Designing a nanobody against a YabP family protein

The target is a YabP family protein from Eubacteriales, or possibly one domain of it: MRRMERLAEQLKLPKDTVLGAVIVTAIGNHEVCIENFRGILEYNDCCLKLQIRDGRLCICGKRLRIVCYNYEELKLTGCIESICYE

The starting binder is a nanobody: QVQLQESGGGLVQPGGSLTLSCAASGYGFRILLSGWFRQAPGKENEGVAAIFVSDGTTTYADSVKGRFTISRDNAKDTVYLRMNSLKPEDTAIYYCASRIINTEPNTLKLYWGQGTQVTVSS

Predicted complex (target, then binder):
């Protein structure tokens, strides 16, 4: 995936390429790493909602914090209670 | 509350150079990602360059690769666009944009500056 295309998702730049399926890696209930998302729709203490190829991914919980955000991944920590596809 | 303010635009000859700055001010925020966009009259917004705060990784539009450099001063929450070898086609209003986490309430928003004019002509 081209880096500019990922930035277009995050900064509303035009894009021409479709990302692959979202990859979600959870470590217990306290850390989740997300790859291949298209954009962040909502973020607060209780919810991270992402646009993905096949719909939306909603991660709910308490004290949610984005701790890393780069071309490869978004890393979320906190008390994770659910991971749902919408 | 966070505000973005661009500066550094102006009139320059073809082949010349300019450096744009975009300072974020306010309190209780953390920048994830910053970038520059431009819009010429009658045209759509075009992404120019972006930089990730966490690892310093940068990307550029093909039309500016090798001529423009995006960089950032983390201590001042300021992003720069160094523009070299400017062409008349680079004439546009340049906007900075940043994805910013506010700490209270803990939320993520996209902020835009007001824009700064860059004109490249003889």
């Amino acid at each position: 995936m081209r880096r500019m295309e990922r930035l277009a998702e995050q900064l509303k730049l035009p894009k021409d390429t479709v990302l692959g399926a979202v990859i979600v890696t959870a470590i217990g209930n306290h850390e989740v790493c997300i790859e291949n998302f298209r954009g962040i729709l909502e973020y607060n203490d209780c919810c991270l909602k992402l646009q993905i190829r096949d719909g939306r991914l909603c991660i709910c919980g308490k004290r949610l914090r984005i701790v890393c955000y780069n071309y490869e991944e978004l890393k979320l920590t906190g008390c994770i209670e659910s991971i749902c596809y919408e | 509350q966070v505000q973005l303010q661009e500066s550094g635009g102006g009139l320059v000859q073809p082949g010349g150079s300019l450096t744009l700055s975009c300072a974020a001010s306010g309190y209780g925020f953390r920048i994830l990602l910053s970038g520059w966009f431009r819009q010429a009259p009658g045209k759509e917004n075009e992404g120019v360059a972006a930089i990730f705060v966490s690892d310093g990784t940068t990307t550029y539009a093909d039309s500016v690769k090798g001529r423009f450099t995006i960089s950032r001063d983390n201590a001042k929450d300021t992003v720069y666009l160094r523009m070299n070898s400017l062409k008349p086609e680079d004439t546009a209003i340049y906007y900075c944009a940043s994805r910013i986490i506010n700490t209270e309430p803990n939320t993520l928003k996209l902020y835009w500056g007001q824009g700064t004019q860059v004109t490249v002509s003889s």

The nanobody's CDR2 loop meets target Tyr69, Asn70 and Tyr71, its CDR3 lies around target Ile40, Tyr43 and Ile66, and several hydrophobic side chains gather at target Leu11. Numbering is sequential along each chain and follows no antibody scheme. All structures and binding outcomes here come from computation, not measurement.

Problem 1. How would binding shift if the binder took on Leu33Tyr/Leu108Ile?

Solution. It would likely weaken greatly. Binder Leu33 in CDR1 rests against target Leu11 and Tyr69, and Leu108 in CDR3 against target Ile40 and Tyr43. The variant cannot be placed reliably. A bulky ring or altered branching may spoil these hydrophobic fits.

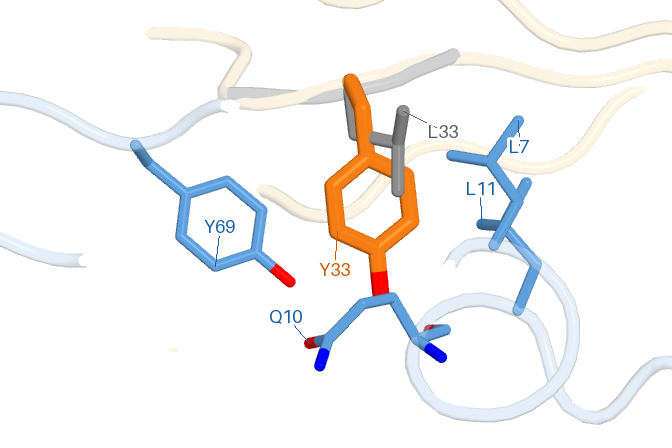
Leu33Tyr overlaid on the starting design, with the old side chain gray, the new one orange, and target Leu7, Gln10, Leu11 and Tyr69 blue. Here and below, any dashes link polar atoms that lie close in one sampled model; only those that persist from model to model count as bonds in the text.

Problem 2. What would you expect from Arg30Phe/Ala50Leu?

Solution. Expect much weaker binding, with no dependable placement. Binder Arg30 in CDR1 hydrogen-bonds to the backbone of target Ile66, which a phenylalanine side chain cannot do. Ala50 in CDR2 touches target Leu11, where leucine may be too large. Either mutation could be responsible.

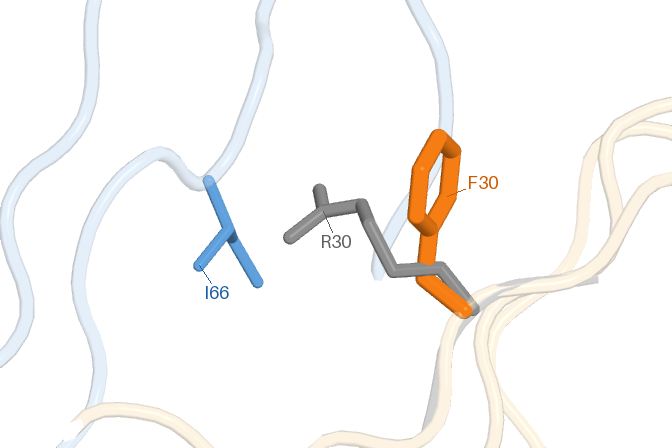
Arg30Phe overlaid on the starting design, beside target Ile66.

Problem 3. Does Leu33Ile/Leu108Thr leave affinity intact?

Solution. No, predicted affinity drops steeply, and no convincing complex emerges. Both replacements branch close to the backbone, and threonine is also shorter and more polar, so they may cover target Leu11 and Tyr43 less well than the leucines.

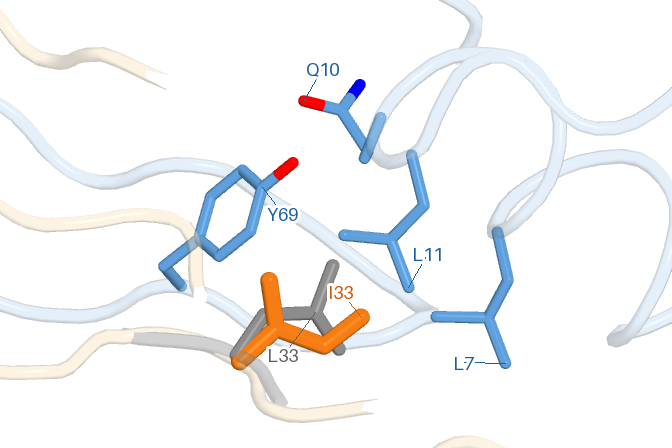
Leu33Ile overlaid on the starting design, near target Leu11 and Tyr69.

Problem 4. Is Ser54Glu/Leu110Gln an upgrade or a downgrade?

Solution. A predicted upgrade, and both mutations enter the working design. In CDR3, Leu110 has no steady contact, whereas Gln110 hydrogen-bonds to the backbone of target Leu7 and lies against Leu11. In CDR2, Glu54 only grazes target Tyr69, losing serine's bond to that backbone. The binder shifts, and its Leu33 leaves Tyr69. Glutamine's new contacts may outweigh these losses, though neither mutation is tested alone.

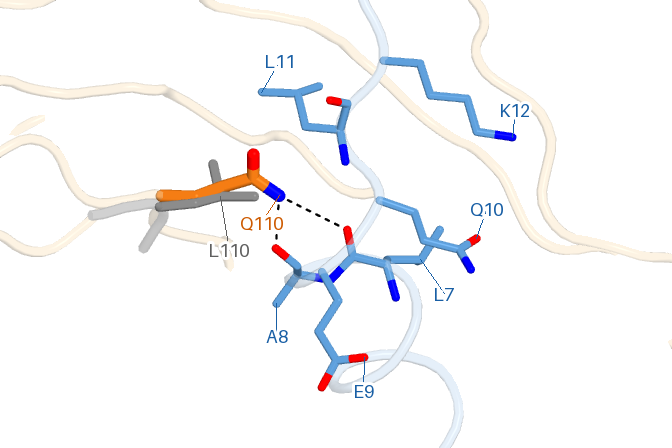
Leu110Gln beside the target stretch from Leu7 to Lys12.

Problem 5. What does Leu32Ile do to affinity?

Solution. It lowers predicted affinity, so Leu32 stays. Either side chain at this CDR1 position contacts target Tyr69, but the binder moves with isoleucine, suggesting that shape matters as well as hydrophobicity.

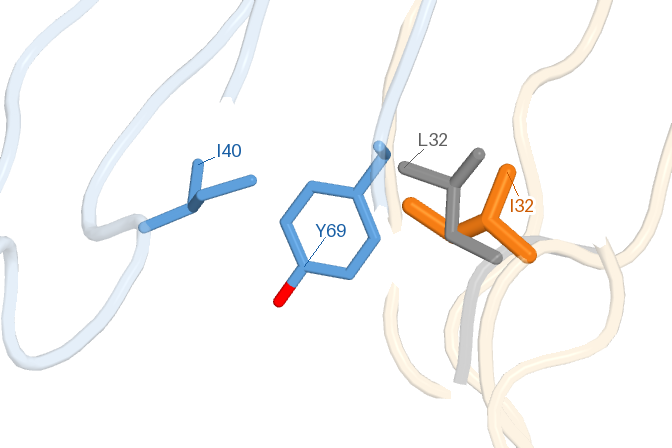
Leu32Ile with target Ile40 and Tyr69.

Problem 6. Would Asn106Asp tighten or loosen the grip?

Solution. It would probably loosen it greatly. Binder Asn106 in CDR3 hydrogen-bonds to target Tyr43, Asp45 and the Leu64 backbone, while nestling against Tyr43 and Arg65. The variant finds no reliable seat. Aspartate lacks the amide's hydrogen-bond donor and would bring negative charge near Asp45, a plausible explanation.

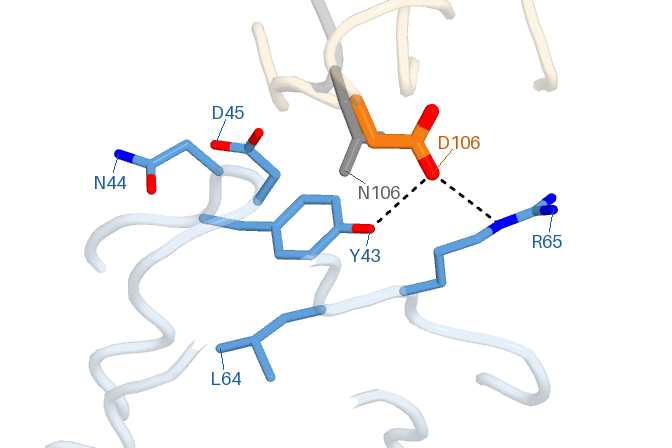
Asn106Asp among target Tyr43, Asp45, Leu64 and Arg65.

Problem 7. How would binding shift with Thr57Tyr/Ser98Arg?

Solution. It would probably strengthen, and the working design takes both. Position 57 in CDR2 touches target Tyr71 before and after, but an aromatic ring may offer it a broader surface. Position 98 in CDR3 makes no steady contact either way, although an indirect contribution remains possible.

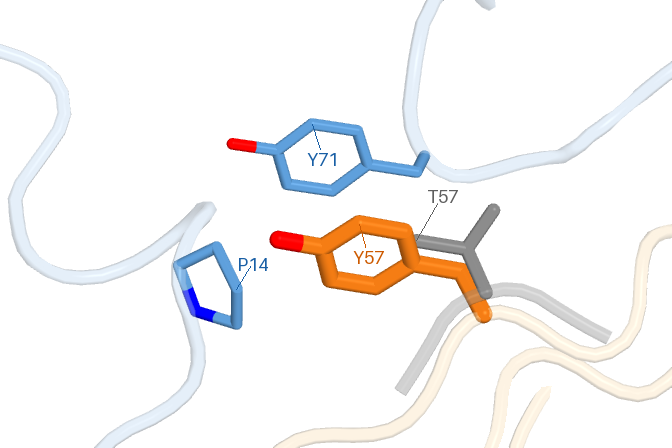
Thr57Tyr with target Pro14 and Tyr71.

Problem 8. What would you expect if Asn102Asp were applied?

Solution. Expect roughly unchanged binding. Neither residue at this CDR3 position steadily engages the target, which may be why the charge is tolerated. The working design keeps Asn102.

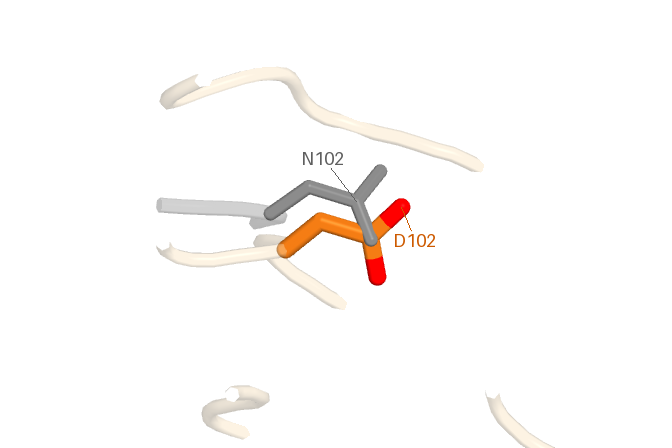
Asn102Asp, with no target residue close enough to draw.

Problem 9. Does Ala50Ile/Glu54Asp leave affinity intact?

Solution. No, computed affinity falls sharply, and the binder's placement becomes uncertain. In the current working design, Ala50 brushes target Leu11 and Leu13, while Glu54 now leans on target Tyr69 and bonds to its backbone. Aspartate may be too short, or isoleucine too bulky, as leucine may be in trial 2.

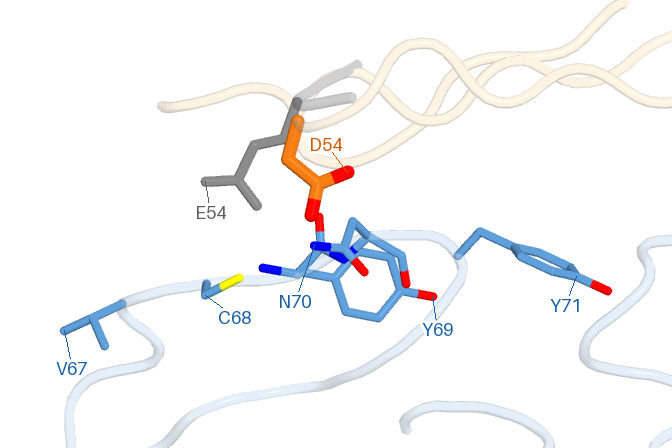
Glu54Asp overlaid on the working design, beside target Val67 through Tyr71.

Problem 10. Is Thr59Val an upgrade or a downgrade?

Solution. A large predicted downgrade, with no trustworthy complex. Binder Thr59 in CDR2 sits against target Pro14. Valine is similar in shape but replaces the hydroxyl with a methyl, and this contact alone does not explain the loss.

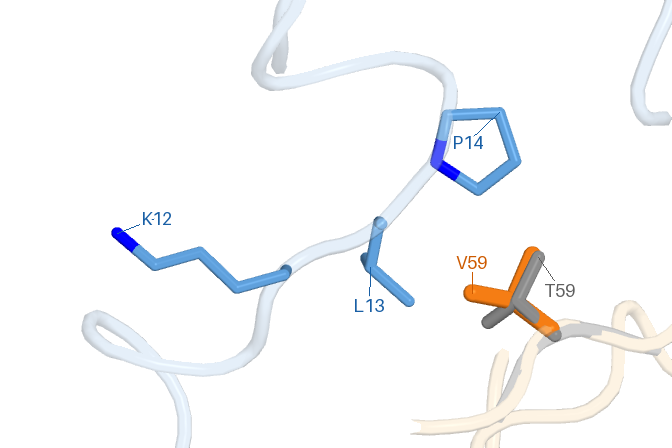
Thr59Val overlaid on the working design, near target Lys12, Leu13 and Pro14.

Problem 11. What does Leu33Phe/Thr107Ile do to affinity?

Solution. It lowers predicted affinity considerably. Binder Leu33 now contacts target Leu13, and Thr107 in CDR3 skims target Tyr43. The variant's contacts are uncertain, but either larger side chain could crowd the interface.

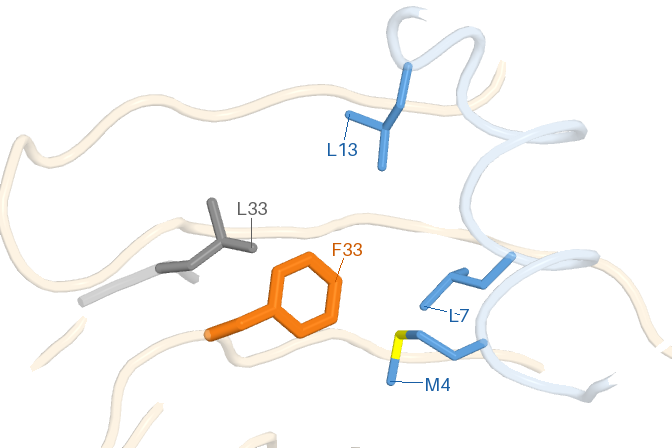
Leu33Phe with target Met4, Leu7 and Leu13.

Problem 12. Would Phe52Leu/Arg99Trp tighten or loosen the grip?

Solution. Expect a far looser grip, without a settled arrangement. Binder Phe52 in CDR2 spreads across target Lys15, Tyr69, Asn70 and Tyr71, and Arg99 in CDR3 bonds to the backbone of target Ile40. Leucine gives up the aromatic face, and rigid tryptophan may not reproduce arginine's bond.

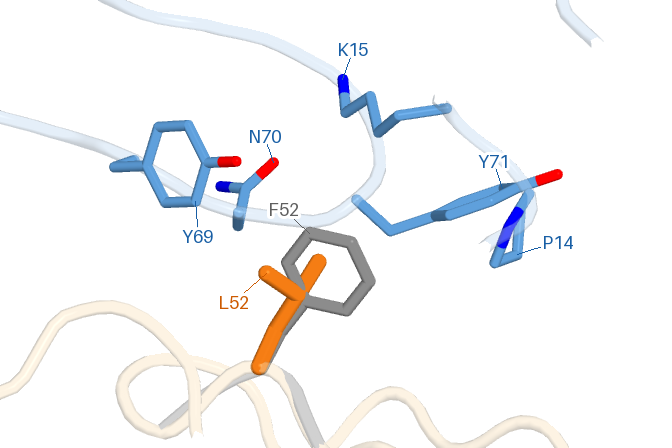
Phe52Leu overlaid on the working design, near target Lys15, Tyr69, Asn70 and Tyr71.

Problem 13. How would binding shift if the binder took on Asp55Thr?

Solution. It would likely weaken greatly. Binder Asp55 in CDR2 touches target Asn70 and hydrogen-bonds to the Tyr71 backbone. Threonine loses that bond and hardly reaches Asn70. The binder also moves, and its Glu54 loses the bond to target Tyr69, suggesting that aspartate helps position the loop.

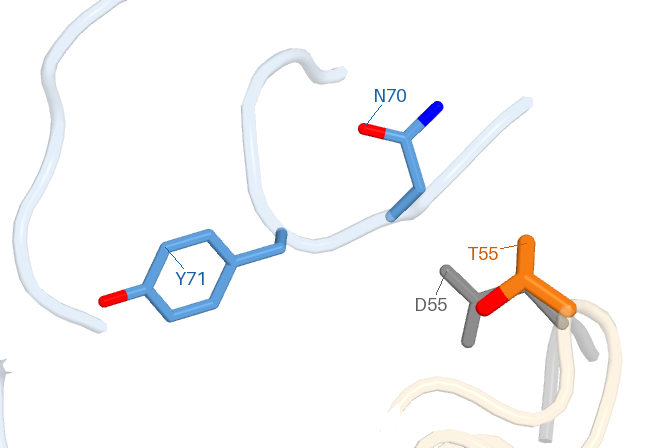
Asp55Thr with target Asn70 and Tyr71.

Problem 14. What would you expect from Thr103Asp?

Solution. Expect stronger binding, so it joins the working design. Neither residue at this CDR3 position has a steady target contact, although binder Glu54 gains one with target Asn70. The effect may be indirect, and the contacts do not reveal its cause.

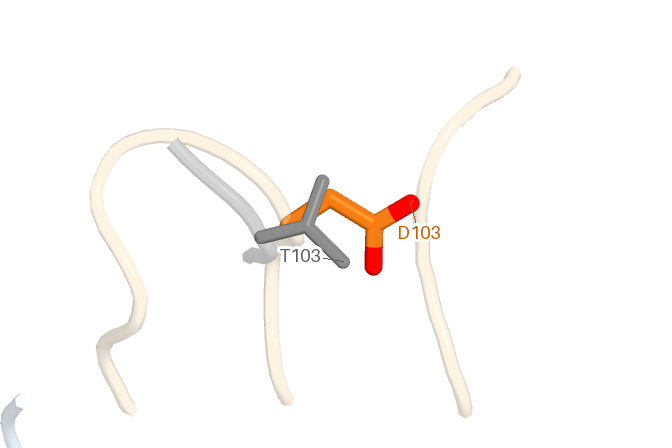
Thr103Asp, with no target residue within drawing range.

Problem 15. Does Thr59Val leave affinity intact in this new working design?

Solution. No, predicted affinity again drops steeply. Binder Thr59 still rests on target Pro14, and the valine variant still cannot be positioned with confidence.

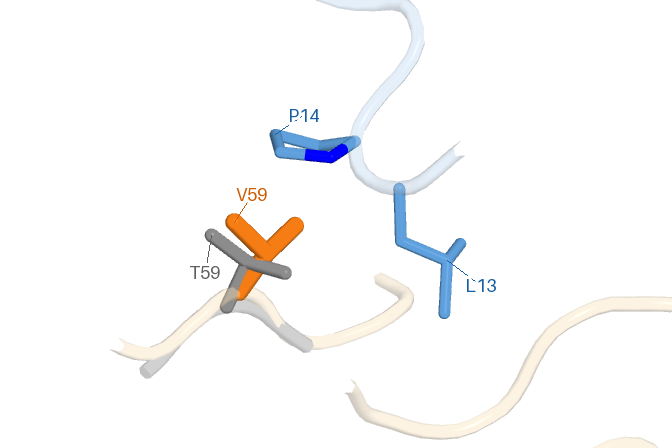
Thr59Val overlaid on the working design, beside target Leu13 and Pro14.

Problem 16. Is Thr59Val/Asn102Asp an upgrade or a downgrade?

Solution. A large predicted downgrade, with no clear binding arrangement. Asn102Asp, neutral and without steady contact in trial 8, does not offset the valine near target Pro14.

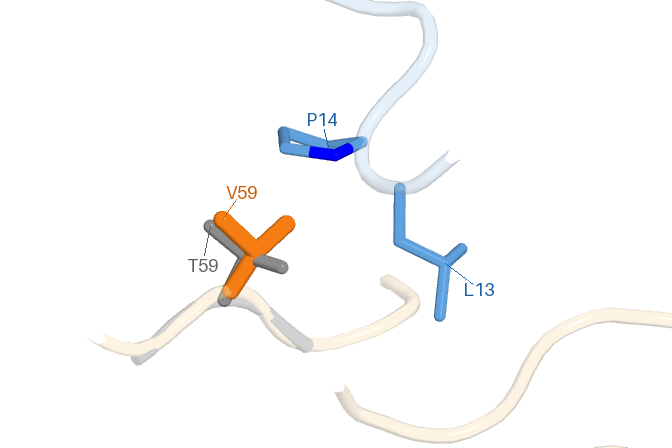
Thr59Val from the paired variant, overlaid on the working design near target Leu13 and Pro14.

Problem 17. What does Thr58Ala/Thr59Val do to affinity?

Solution. It leaves predicted affinity about unchanged and is not adopted. Position 58 in CDR2 has no steady contact either way, and Val59 keeps threonine's contact with target Pro14. The binder shifts, bringing framework Tyr95 against target Met4 and Trp112 against target Glu5. Comparison with trial 15 suggests that Ala58 compensates for valine, perhaps by letting this segment settle differently.

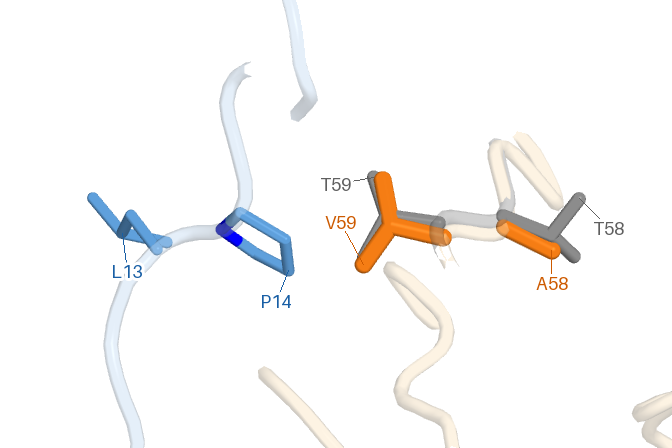
Thr58Ala/Thr59Val with target Leu13 and Pro14.

Problem 18. Would Asp55Glu tighten or loosen the grip?

Solution. It would likely loosen it greatly. Glu55 retains the contact with target Asn70 and the bond to the Tyr71 backbone, but binder Glu54 loses its bond to target Tyr69 and its contacts with Tyr69 and Asn70. The longer side chain may displace its neighbour.

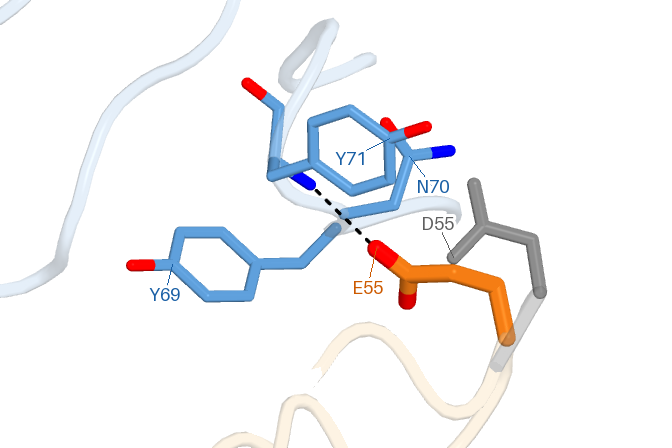
Asp55Glu with target Tyr69, Asn70 and Tyr71.

The best design comes from trial 14 and carries Ser54Glu/Thr57Tyr/Ser98Arg/Thr103Asp/Leu110Gln. It is predicted to bind far better than the start, with moderate confidence in its modelled interface.

Its sequence is: QVQLQESGGGLVQPGGSLTLSCAASGYGFRILLSGWFRQAPGKENEGVAAIFVEDGYTTYADSVKGRFTISRDNAKDTVYLRMNSLKPEDTAIYYCARRIINDEPNTLKQYWGQGTQVTVSS

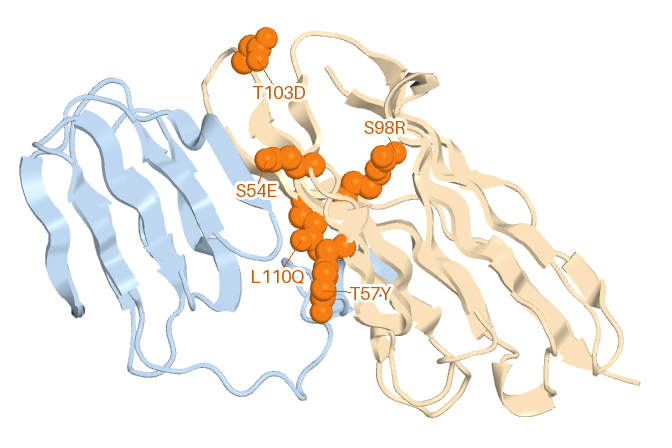
The whole final complex, with the target pale blue, the binder pale orange, and side chains that differ from the start as orange spheres.

What does this target want from a binder? Around target Tyr69 to Tyr71, the predictions favor Leu32, aromatic Phe52 and Tyr57, and acidic Glu54 and Asp55 bonding to the backbone. In the final model, Tyr57 also hydrogen-bonds to Tyr71. Around target Tyr43, they favor the amide of Asn106 with hydrophobic Ile101 and Leu108, while binder Arg30 and Arg99 reach the target backbone. Binder Leu33 and Phe37 cover target Leu11, and framework Asn45 and Trp112 meet target Leu7. Arg98, Asp103 and Gln110 accompany predicted gains but have no steady contact in the final complex.

The predictions most clearly disfavor isoleucine at binder position 32, threonine or glutamate at 55, aspartate at 106, and valine at 59 without Ala58. Enlarging Ala50 or replacing Arg30, Leu33, Phe52, Arg99 or Leu108 also looks risky, though that evidence comes only from paired mutations. Across this interface, even a close chemical relative can be a costly substitute when its length, branching or hydrogen bonding differs.